# Antibody Fv design against a bacterial putative pterin-4-alpha-carbinolamine dehydratase

The starting design is an antibody Fv that sits on its target, a bacterial putative pterin-4-alpha-carbinolamine dehydratase, mainly through CDR-H3. All structures and effects on binding here are computed from a structure prediction model's assessment of the interface, not measured.

Target sequence: MEKLSVTEIETKLKTLDSWEYIDGAIETSLEFGNFKEAFATMTRIAFECELQGHHPDWSNVYKSLNIRLNTHDAGGVTEKDFKLAKAIENIVFGE

Starting design: VH: QVQLVQSGAEVKKPGSSVKVSCKASGYNLKGVYISWVRQAPGQGLEYLGIIIMEDGETNYNEKFKGRVTITADKSTSTAYMELSSLRSEDTAVYYCARGRSSPSVRVNAKYVWGQGTMVTVSS VL: DVVMTQSPLSLPVTLGQPASISCRSSQSLVNSRGFTNLYWFQQRPGQSPRRLIYEASKRDSGVPDRFSGSGSGTDFTLKISRVEAEDVGVYYCMQMTNFTQTFGQGTKLEIK

Here is the predicted structure of the unmutated complex.
């Protein structure tokens, strides 16, 4: 899987509503009403990560969740990152 | 890619109707809504109504009760706003704006305005 | 119905100086999940509006960090730490509860 150019990343970001390109990764920040909702959403995302075989660099503090996606083996952002980002958006916005 | 394209300017007579279209680009309508807002010359922004693109549910500003109808065509990702019984004070630029919401998550989803449609009502 | 009141309506500012715009709602804008449904928009002369701030205090993507939003409940403030020539325009607060939107009257920011 080859890393995408900055131009390609910017083009693909236009198809997403909540992601930005920051420091070699695409990133989103989510805030939930409580921890239970954050954990439940992380669990749904985790099942999708296993299905796709691709996993984020993410952190959770209480009801806040930050998600960063890149592809270590490629040294940057790839199509795998966008495929997972789209699935995460579908989970966040429902279905 | 996330752009709203509105139909062209219109000149109308009092008592007639106008229908403005707003085409939303994008792939997924889940959580997407289209809001309609107008601005008379030299005036502020005034909300007309909103539609939830996926299910067609609407909400209208009470001020325009009975005069505004908002509809959507999901197959073309296009919303329509129709204003009837036009008067000269309806002369304004009519904007559509697209947002996206989640019931449980705060997230920075894009919020985009159309280019505006000038509607002139003159006798 | 929620009433949104902005002040001032006209705001002349010297380049490089701070600016502050107040917005007050007739009722709390915090929903049952703790989300604040208050937004700020900028409309430059001859252009469509654009969103600057969502959730009362969060900057939209691409908005310079000299813009900041604050407040909670019913009282909200938009601040510009150093006004630049490109900041000329009209600023609106807006609330959205139960899919109903209400705008403030607008604040026209001008350079002295």
């Amino acid at each position: 899987m080859e890393k995408l150019s900055v131009t390609e990343i910017e083009t693909k970001l236009k198809t997403l509503d909540s992601w930005e390109y920051i420091d070699g990764a695409i990133e989103t920040s989510l805030e939930f009403g409580n921890f239970k909702e954050a954990f439940a959403t992380m669990t749904r995302i985790a099942f999708e990560c296993e299905l796709q075989g691709h996993h984020p660099d993410w952190s959770n503090v209480y009801k806040s969740l930050n998600i960063r996606l890149n592809t270590h083996d490629a040294g940057g952002v790839t199509e795998k990152d966008f495929k997972l980002a789209k699935a995460i958006e579908n989970i966040v916005f429902g279905e | 890619q996330v752009q709203l394209v509105q139909s062209g300017a219109e000149v109308k007579k009092p008592g007639s109707s106008v229908k403005v279209s707003c085409k939303a680009s994008g792939y997924n309508l889940k959580g997407v809504y289209i809001s309609w807002v107008r601005q008379a010359p030299g005036q502020g922004l005034e909300y007309l109504g909103i539609i939830i693109m996926e299910d067609g549910e609407t909400n209208y500003n009470e001020k325009f009760k009975g005069r505004v109808t908002i509809t959507a065509d999901k197959s073309t990702s296009t919303a329509y706003m129709e204003l009837s019984s036009l008067r000269s004070e309806d002369t304004a630029v009519y904007y559509c704006a697209r947002g996206r919401s989640s019931p449980s998550v705060r997230v920075n989803a894009k919020y985009v305005w159309g280019q505006g449609t000038m509607v002139t009502v003159s006798s | 119905d929620v009433v949104m009141t902005q002040s001032p309506l006209s705001l002349p500012v010297t380049l490089g100086q701070p600016a502050s715009i107040s917005c007050r709602s007739s009722q709390s804008l915090v929903n049952s999940r703790g989300f604040t449904n208050l937004y700020w928009f900028q409309q430059r002369p001859g252009q469509s509006p654009r969103r600057l701030i969502y959730e009362a205090s969060k900057r939209d993507s691409g908005v310079p960090d000299r813009f900041s939003g604050s407040g909670s409940g019913t009282d909200f403030t938009l601040k510009i730490s150093r006004v630049e020539a490109e900041d000329v325009g009209v600023y609106y607060c807006m609330q959205m509860t139960n899919f109903t939107q209400t705008f403030g009257q607008g604040t026209k920011l001008e350079i002295k």

Numbering runs sequentially along each chain rather than by an antibody scheme, and binder residues are marked heavy or light. CDR-H3 lays heavy V105, V107 and A109 across a hydrophobic patch formed by target L30, F32, V92 and F93. Heavy R98, R100 and K110 gather around target D17, while CDR-H1, CDR-L1 and CDR-L2 add outlying contacts. Each round is built on, and compared with, the best design so far, called the parent sequence.

Round 1. Heavy R100A removes an arginine that forms salt bridges with target D17 and E89 and lies against D17 and F93. Predicted binding is far weaker, and the parent sequence stays. The variant cannot be placed reliably, probably because a methyl group replaces neither the charge nor the reach of arginine.

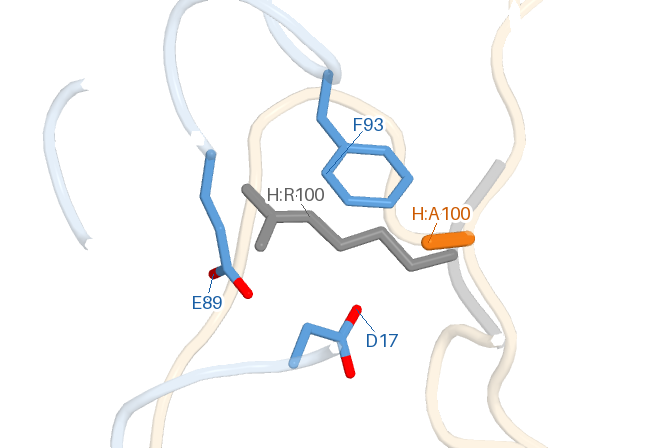
Heavy R100A is shown with target D17, E89 and F93, with the old side chain gray, the new one orange and target residues blue. Here and below, any dashes link polar atoms that lie close in one sampled model; the discussion ignores those that don't recur across predictions.

Round 2. Heavy N28D changes a CDR-H1 asparagine that hydrogen bonds to target N90. It is predicted to improve binding and joins the parent sequence. The aspartate forms a salt bridge with target K86, suggesting that a charge pair suits this helix better than a neutral hydrogen bond.

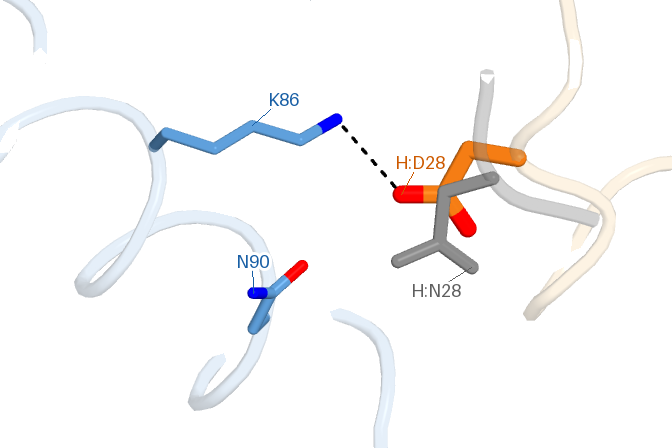
Heavy N28D is shown with target K86 and N90.

Round 3. The substitutions are heavy V32I + heavy I52L + heavy S102N + light F99L. Only heavy S102 has steady contacts beforehand, bonding to the target V92 backbone and resting on V92 and F93. Predicted binding is reduced, and the set is dropped. The asparagine keeps the hydrogen bond but not the packing against target V92, heavy I32 grazes target D17, and heavy P103 leaves target E95. No single substitution can be blamed.

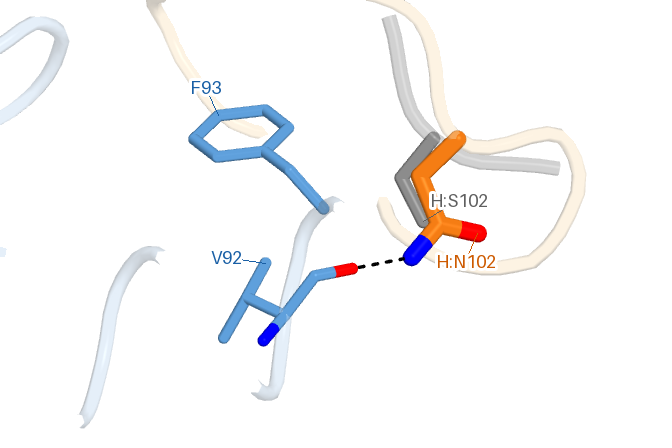
Heavy S102N is shown with target V92 and F93.

Round 4. Heavy S101F enlarges a CDR-H3 serine that only brushes target F93. Predicted binding is essentially unchanged, so the parent sequence stands. The phenylalanine also just brushes that residue, so the ring apparently adds little useful packing.

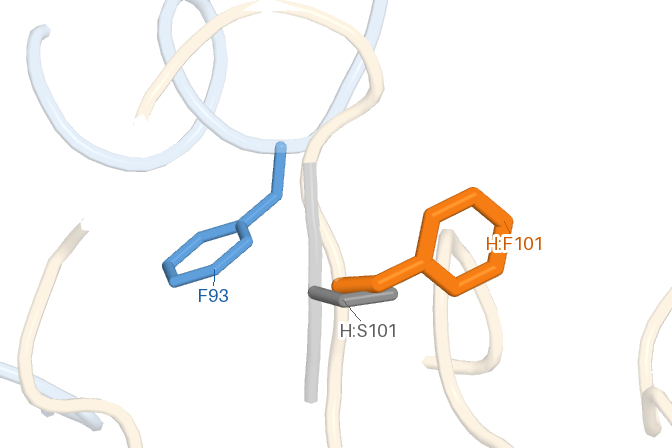
Heavy S101F is shown with target F93.

Round 5. Heavy R100L puts a branched hydrocarbon in place of the arginine contacting target D17, E89 and F93. It is predicted to impair binding severely and is discarded. No dependable pose emerges. With the alanine result, this suggests that hydrophobic bulk cannot stand in for the salt bridges.

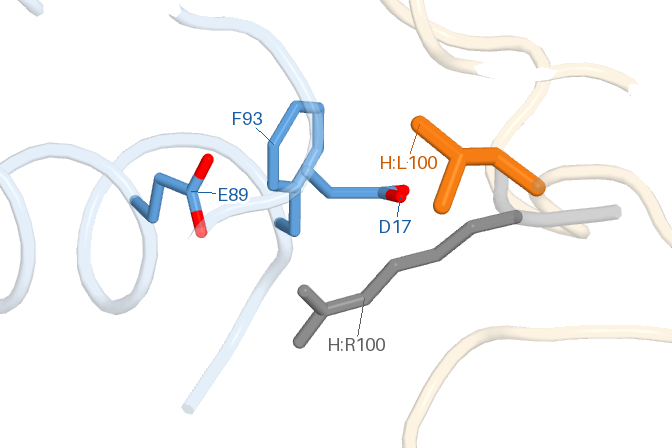
Heavy R100L is shown with target D17, E89 and F93.

Round 6. Heavy R100F + S102V + V105R + R106Y alters, respectively, the arginine bridging target D17 and E89, the serine bonded to target V92, a valine on the hydrophobic patch, and a backbone partner of target E31. Predicted binding is greatly reduced, and nothing is kept. The complex is too uncertain to show contacts. Losing heavy R100 could suffice, though a charge on the hydrophobic patch may also hurt.

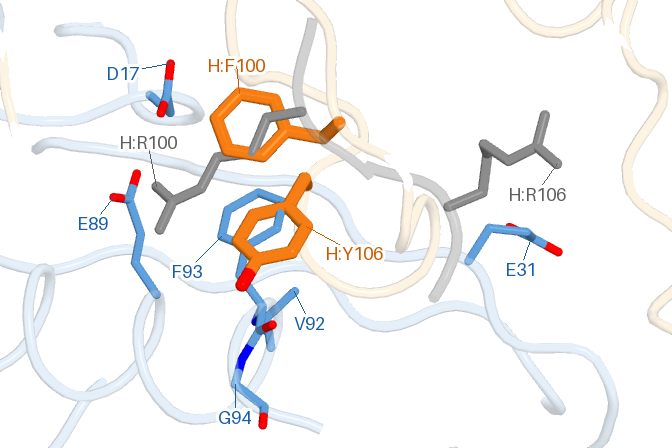
Heavy R100F + R106Y, laid onto the earlier design's pose, is shown with target D17, E31, E89, V92, F93 and G94.

Round 7. Heavy R100I + S102M makes nonpolar both the arginine paired with target D17 and E89 and the serine bonded to target V92. Predicted binding is much weaker, and the pair is dropped. There is no trustworthy pose, plausibly because neither side chain can reproduce those polar links.

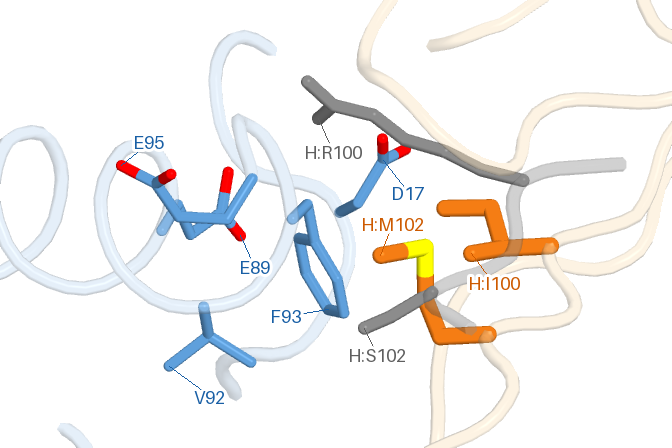
Heavy R100I + S102M is shown with target D17, E89, V92, F93 and E95.

Round 8. Heavy S104I + light R33S replaces a serine skimming target E31, F32, G33 and E37, and an arginine that rests on target G33 and pairs with E37. Predicted binding is weaker, so the parent sequence stays. Both new residues make only glancing contacts, and the salt bridges to target E37 and, from heavy D28, to target K86 disappear. Those losses may contribute, but the substitutions' effects cannot be separated.

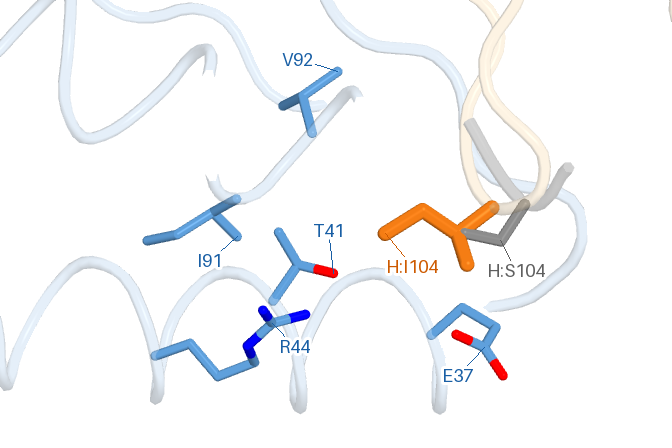
Heavy S104I is shown with target E37, T41, R44, I91 and V92.

Round 9. Heavy V107L + light K58H changes a valine seated on target L30 and F93 and a CDR-L2 lysine grazing target E31. The pair is predicted to impair binding and is not kept. Leucine additionally reaches target S18 and V92, while histidine makes no lasting contact. Heavy K110 changes its backbone bonding to target D17, so the extra bulk may shift the loop.

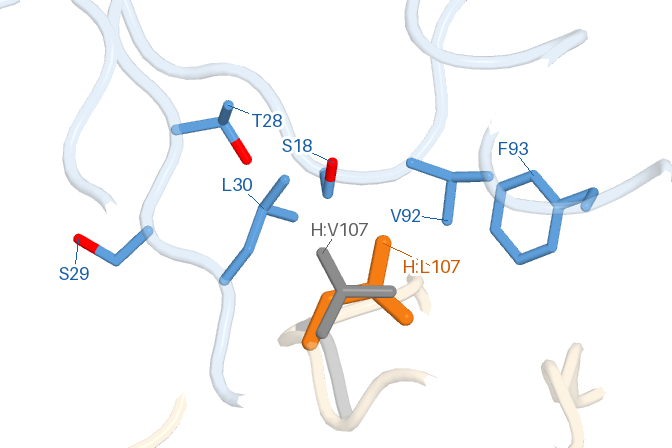
Heavy V107L is shown with target S18, T28, S29, L30, V92 and F93.

Round 10. Heavy R100H + S101I + P103N + A109M changes the bridging arginine, a serine brushing target F93, a proline against target E95 and an alanine against target F93. Predicted binding falls sharply, and the set is discarded. The variant has no reliable placement. Histidine is shorter than arginine and mostly neutral, a likely cause, though the other substitutions may contribute.

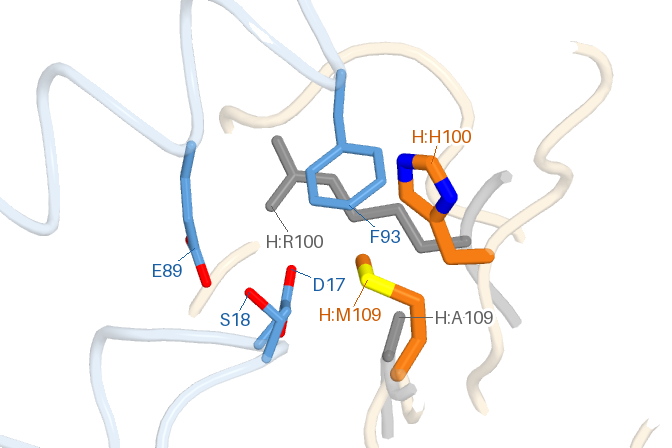
Heavy R100H + A109M is shown with target D17, S18, E89 and F93.

Round 11. The substitutions are heavy R98Q + heavy P103Y + heavy K110W + light S61N. The arginine pairs with target D17, the proline meets target E95, the lysine bonds to the backbone of target L13, L16 and D17, and the serine bonds to target E20. Predicted binding is far weaker, and none is kept. The pose is unresolved, perhaps because two positive charges around target D17 vanish together.

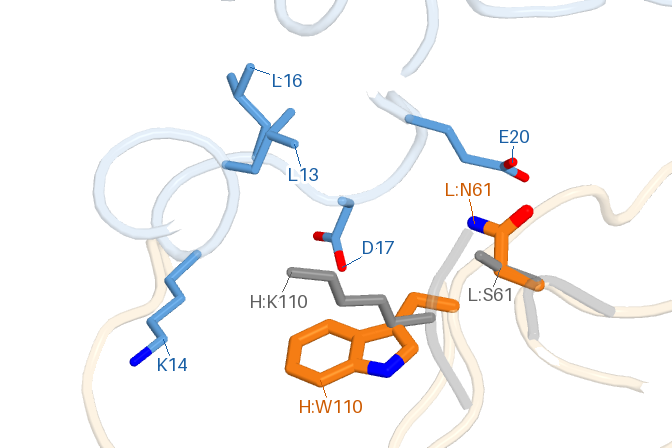
Heavy K110W + light S61N, laid onto the earlier design's pose, is shown with target L13, K14, L16, D17 and E20.

Round 12. Heavy S104T + V107S changes the serine skimming target E31 to G33 and E37, and the valine on target L30 and F93. Predicted binding is reduced, and the parent sequence stands. Both new residues touch the target only lightly, and several neighbouring contacts rearrange. A small polar serine probably covers the hydrophobic patch poorly, although it is not tested alone.

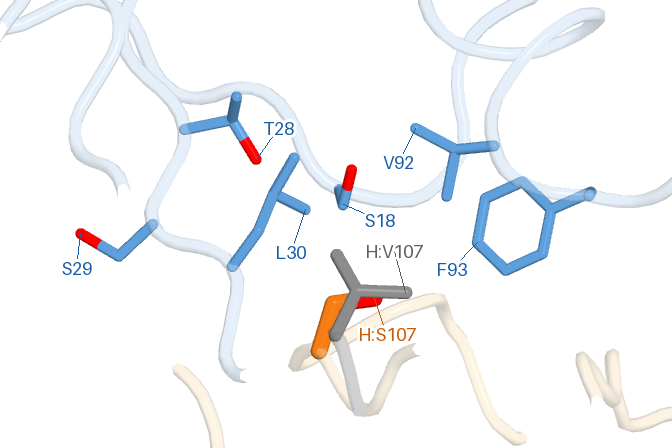
Heavy V107S is shown with target S18, T28, S29, L30, V92 and F93.

Round 13. The substitutions are heavy K30G + heavy M53L + heavy S101F + light N31D. The lysine rests on target G94, the serine brushes target F93, and the others lack steady contacts. Predicted binding is improved, and all four enter the parent sequence. The glycine backbone bonds to target E95, and heavy A109 and K110 gain contacts with target D17, although heavy R100 and P103 lose some packing. Glycine may let CDR-H1 settle more favourably, but its share is not isolated.

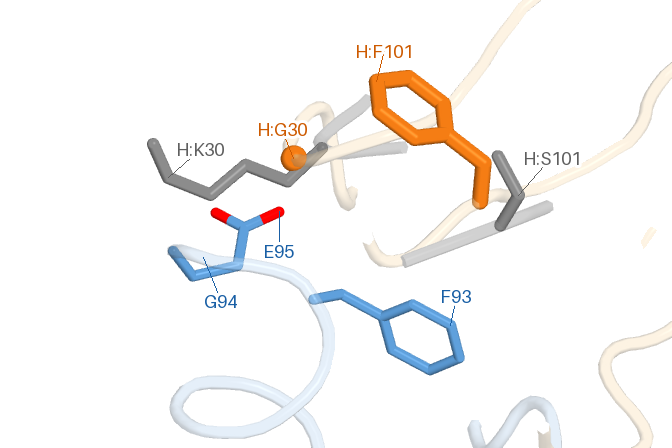
Heavy K30G + S101F is shown with target F93, G94 and E95.

Round 14. Heavy R100W + S104D replaces the arginine, now paired with target D17, E89 and E95, and the serine near target E37. The pair is predicted to impair binding greatly and is dropped. Tryptophan still lies on target F93 but forms no salt bridges, and aspartate sits close to the like-charged target E37. Lost attraction and added repulsion probably combine, and heavy S102 and V105 also lose contacts.

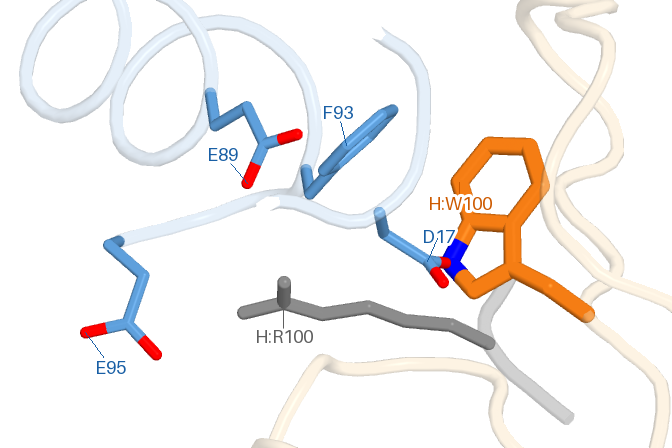
Heavy R100W is shown with target D17, E89, F93 and E95.

Round 15. Heavy S102N + light R33Y changes the serine bonded to target V92 and an arginine that by now only grazes target G33. Predicted binding is stronger, and both join the parent sequence. Asparagine keeps the hydrogen bond and tyrosine rests against target G33. New backbone bonds link heavy G31 to target F93 and heavy S104 to target G33. With no salt bridge left to lose, an aromatic ring may suit this site. Heavy S102N also appears in the set rejected in round 3, so its own effect is unclear.

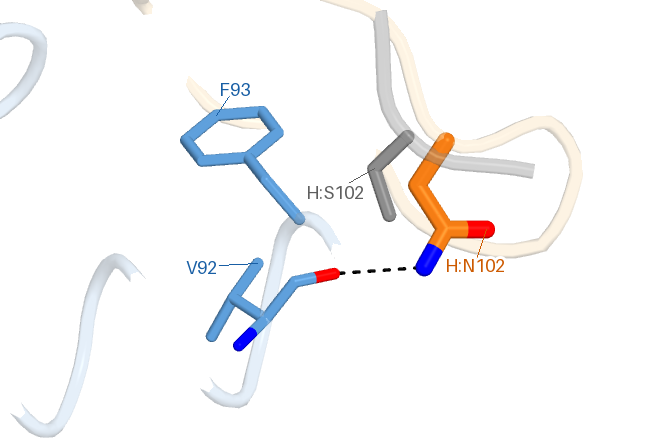
Heavy S102N is shown with target V92 and F93.

Round 16. Heavy R106L replaces an arginine whose backbone pairs with that of target E31. Predicted binding is about the same, and the arginine stays. Leucine preserves the bond and adds packing on that glutamate, while two contacts elsewhere lapse. The position seems to work mainly through its backbone.

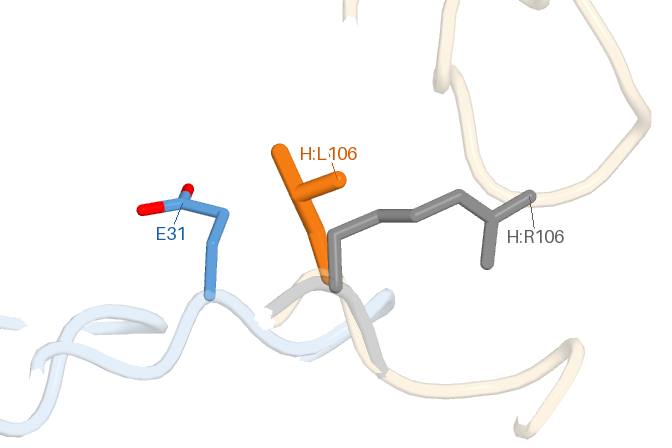
Heavy R106L is shown with target E31.

Round 17. Light S61Y enlarges a CDR-L2 serine now in marginal contact with target E20. Predicted binding is effectively unchanged, and the substitution is not carried forward. Tyrosine lies against the glutamate, but this outlying contact apparently adds little.

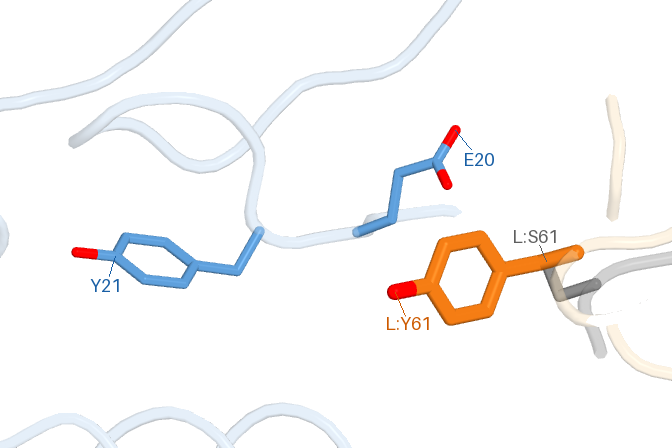
Light S61Y is shown with target E20 and Y21.

The best design is the parent sequence from round 15, carrying heavy N28D + K30G + M53L + S101F + S102N and light N31D + R33Y. Its interface is confidently modelled, and its predicted binding is far stronger than that of the starting design.

Final design: VH: QVQLVQSGAEVKKPGSSVKVSCKASGYDLGGVYISWVRQAPGQGLEYLGIIILEDGETNYNEKFKGRVTITADKSTSTAYMELSSLRSEDTAVYYCARGRFNPSVRVNAKYVWGQGTMVTVSS VL: DVVMTQSPLSLPVTLGQPASISCRSSQSLVDSYGFTNLYWFQQRPGQSPRRLIYEASKRDSGVPDRFSGSGSGTDFTLKISRVEAEDVGVYYCMQMTNFTQTFGQGTKLEIK

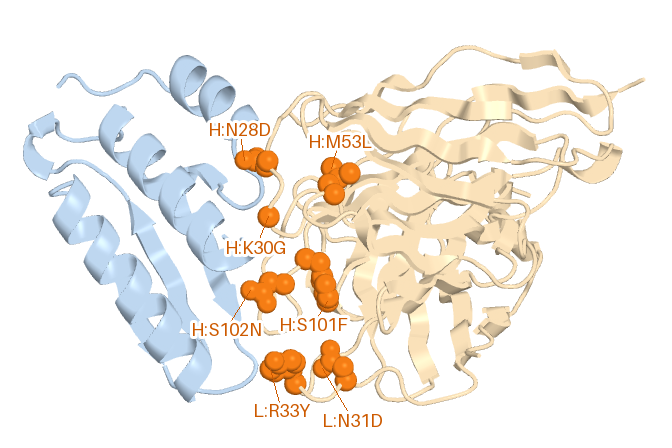
The final complex is shown with the target pale blue, the binder pale orange and side chains that differ from the start as orange spheres.

Against this target, the predictions favor positive charge facing target D17 and E89. Arginine at heavy 100 has the clearest support, since every variant lacking it fares far worse. Heavy R98 and K110 also engage target D17, though they are changed only together. At heavy 28, the preference is for an aspartate that reaches target K86.

On the hydrophobic patch, the predictions favor keeping the compact nonpolar heavy V105, V107 and A109. Variants with either leucine or serine at heavy 107 fare worse, each alongside another substitution. Hydrogen bonds from heavy N102, S104 and R106 to the target backbone border the patch, and glycine at heavy 30 and tyrosine at light 33 belong to improving combinations. The changes to avoid are removing the basic side chains around target D17 and, less certainly, placing an acid beside target E37 or polar groups on the patch. Extra aromatic bulk alone at heavy 101 or light 61 brings no predicted gain.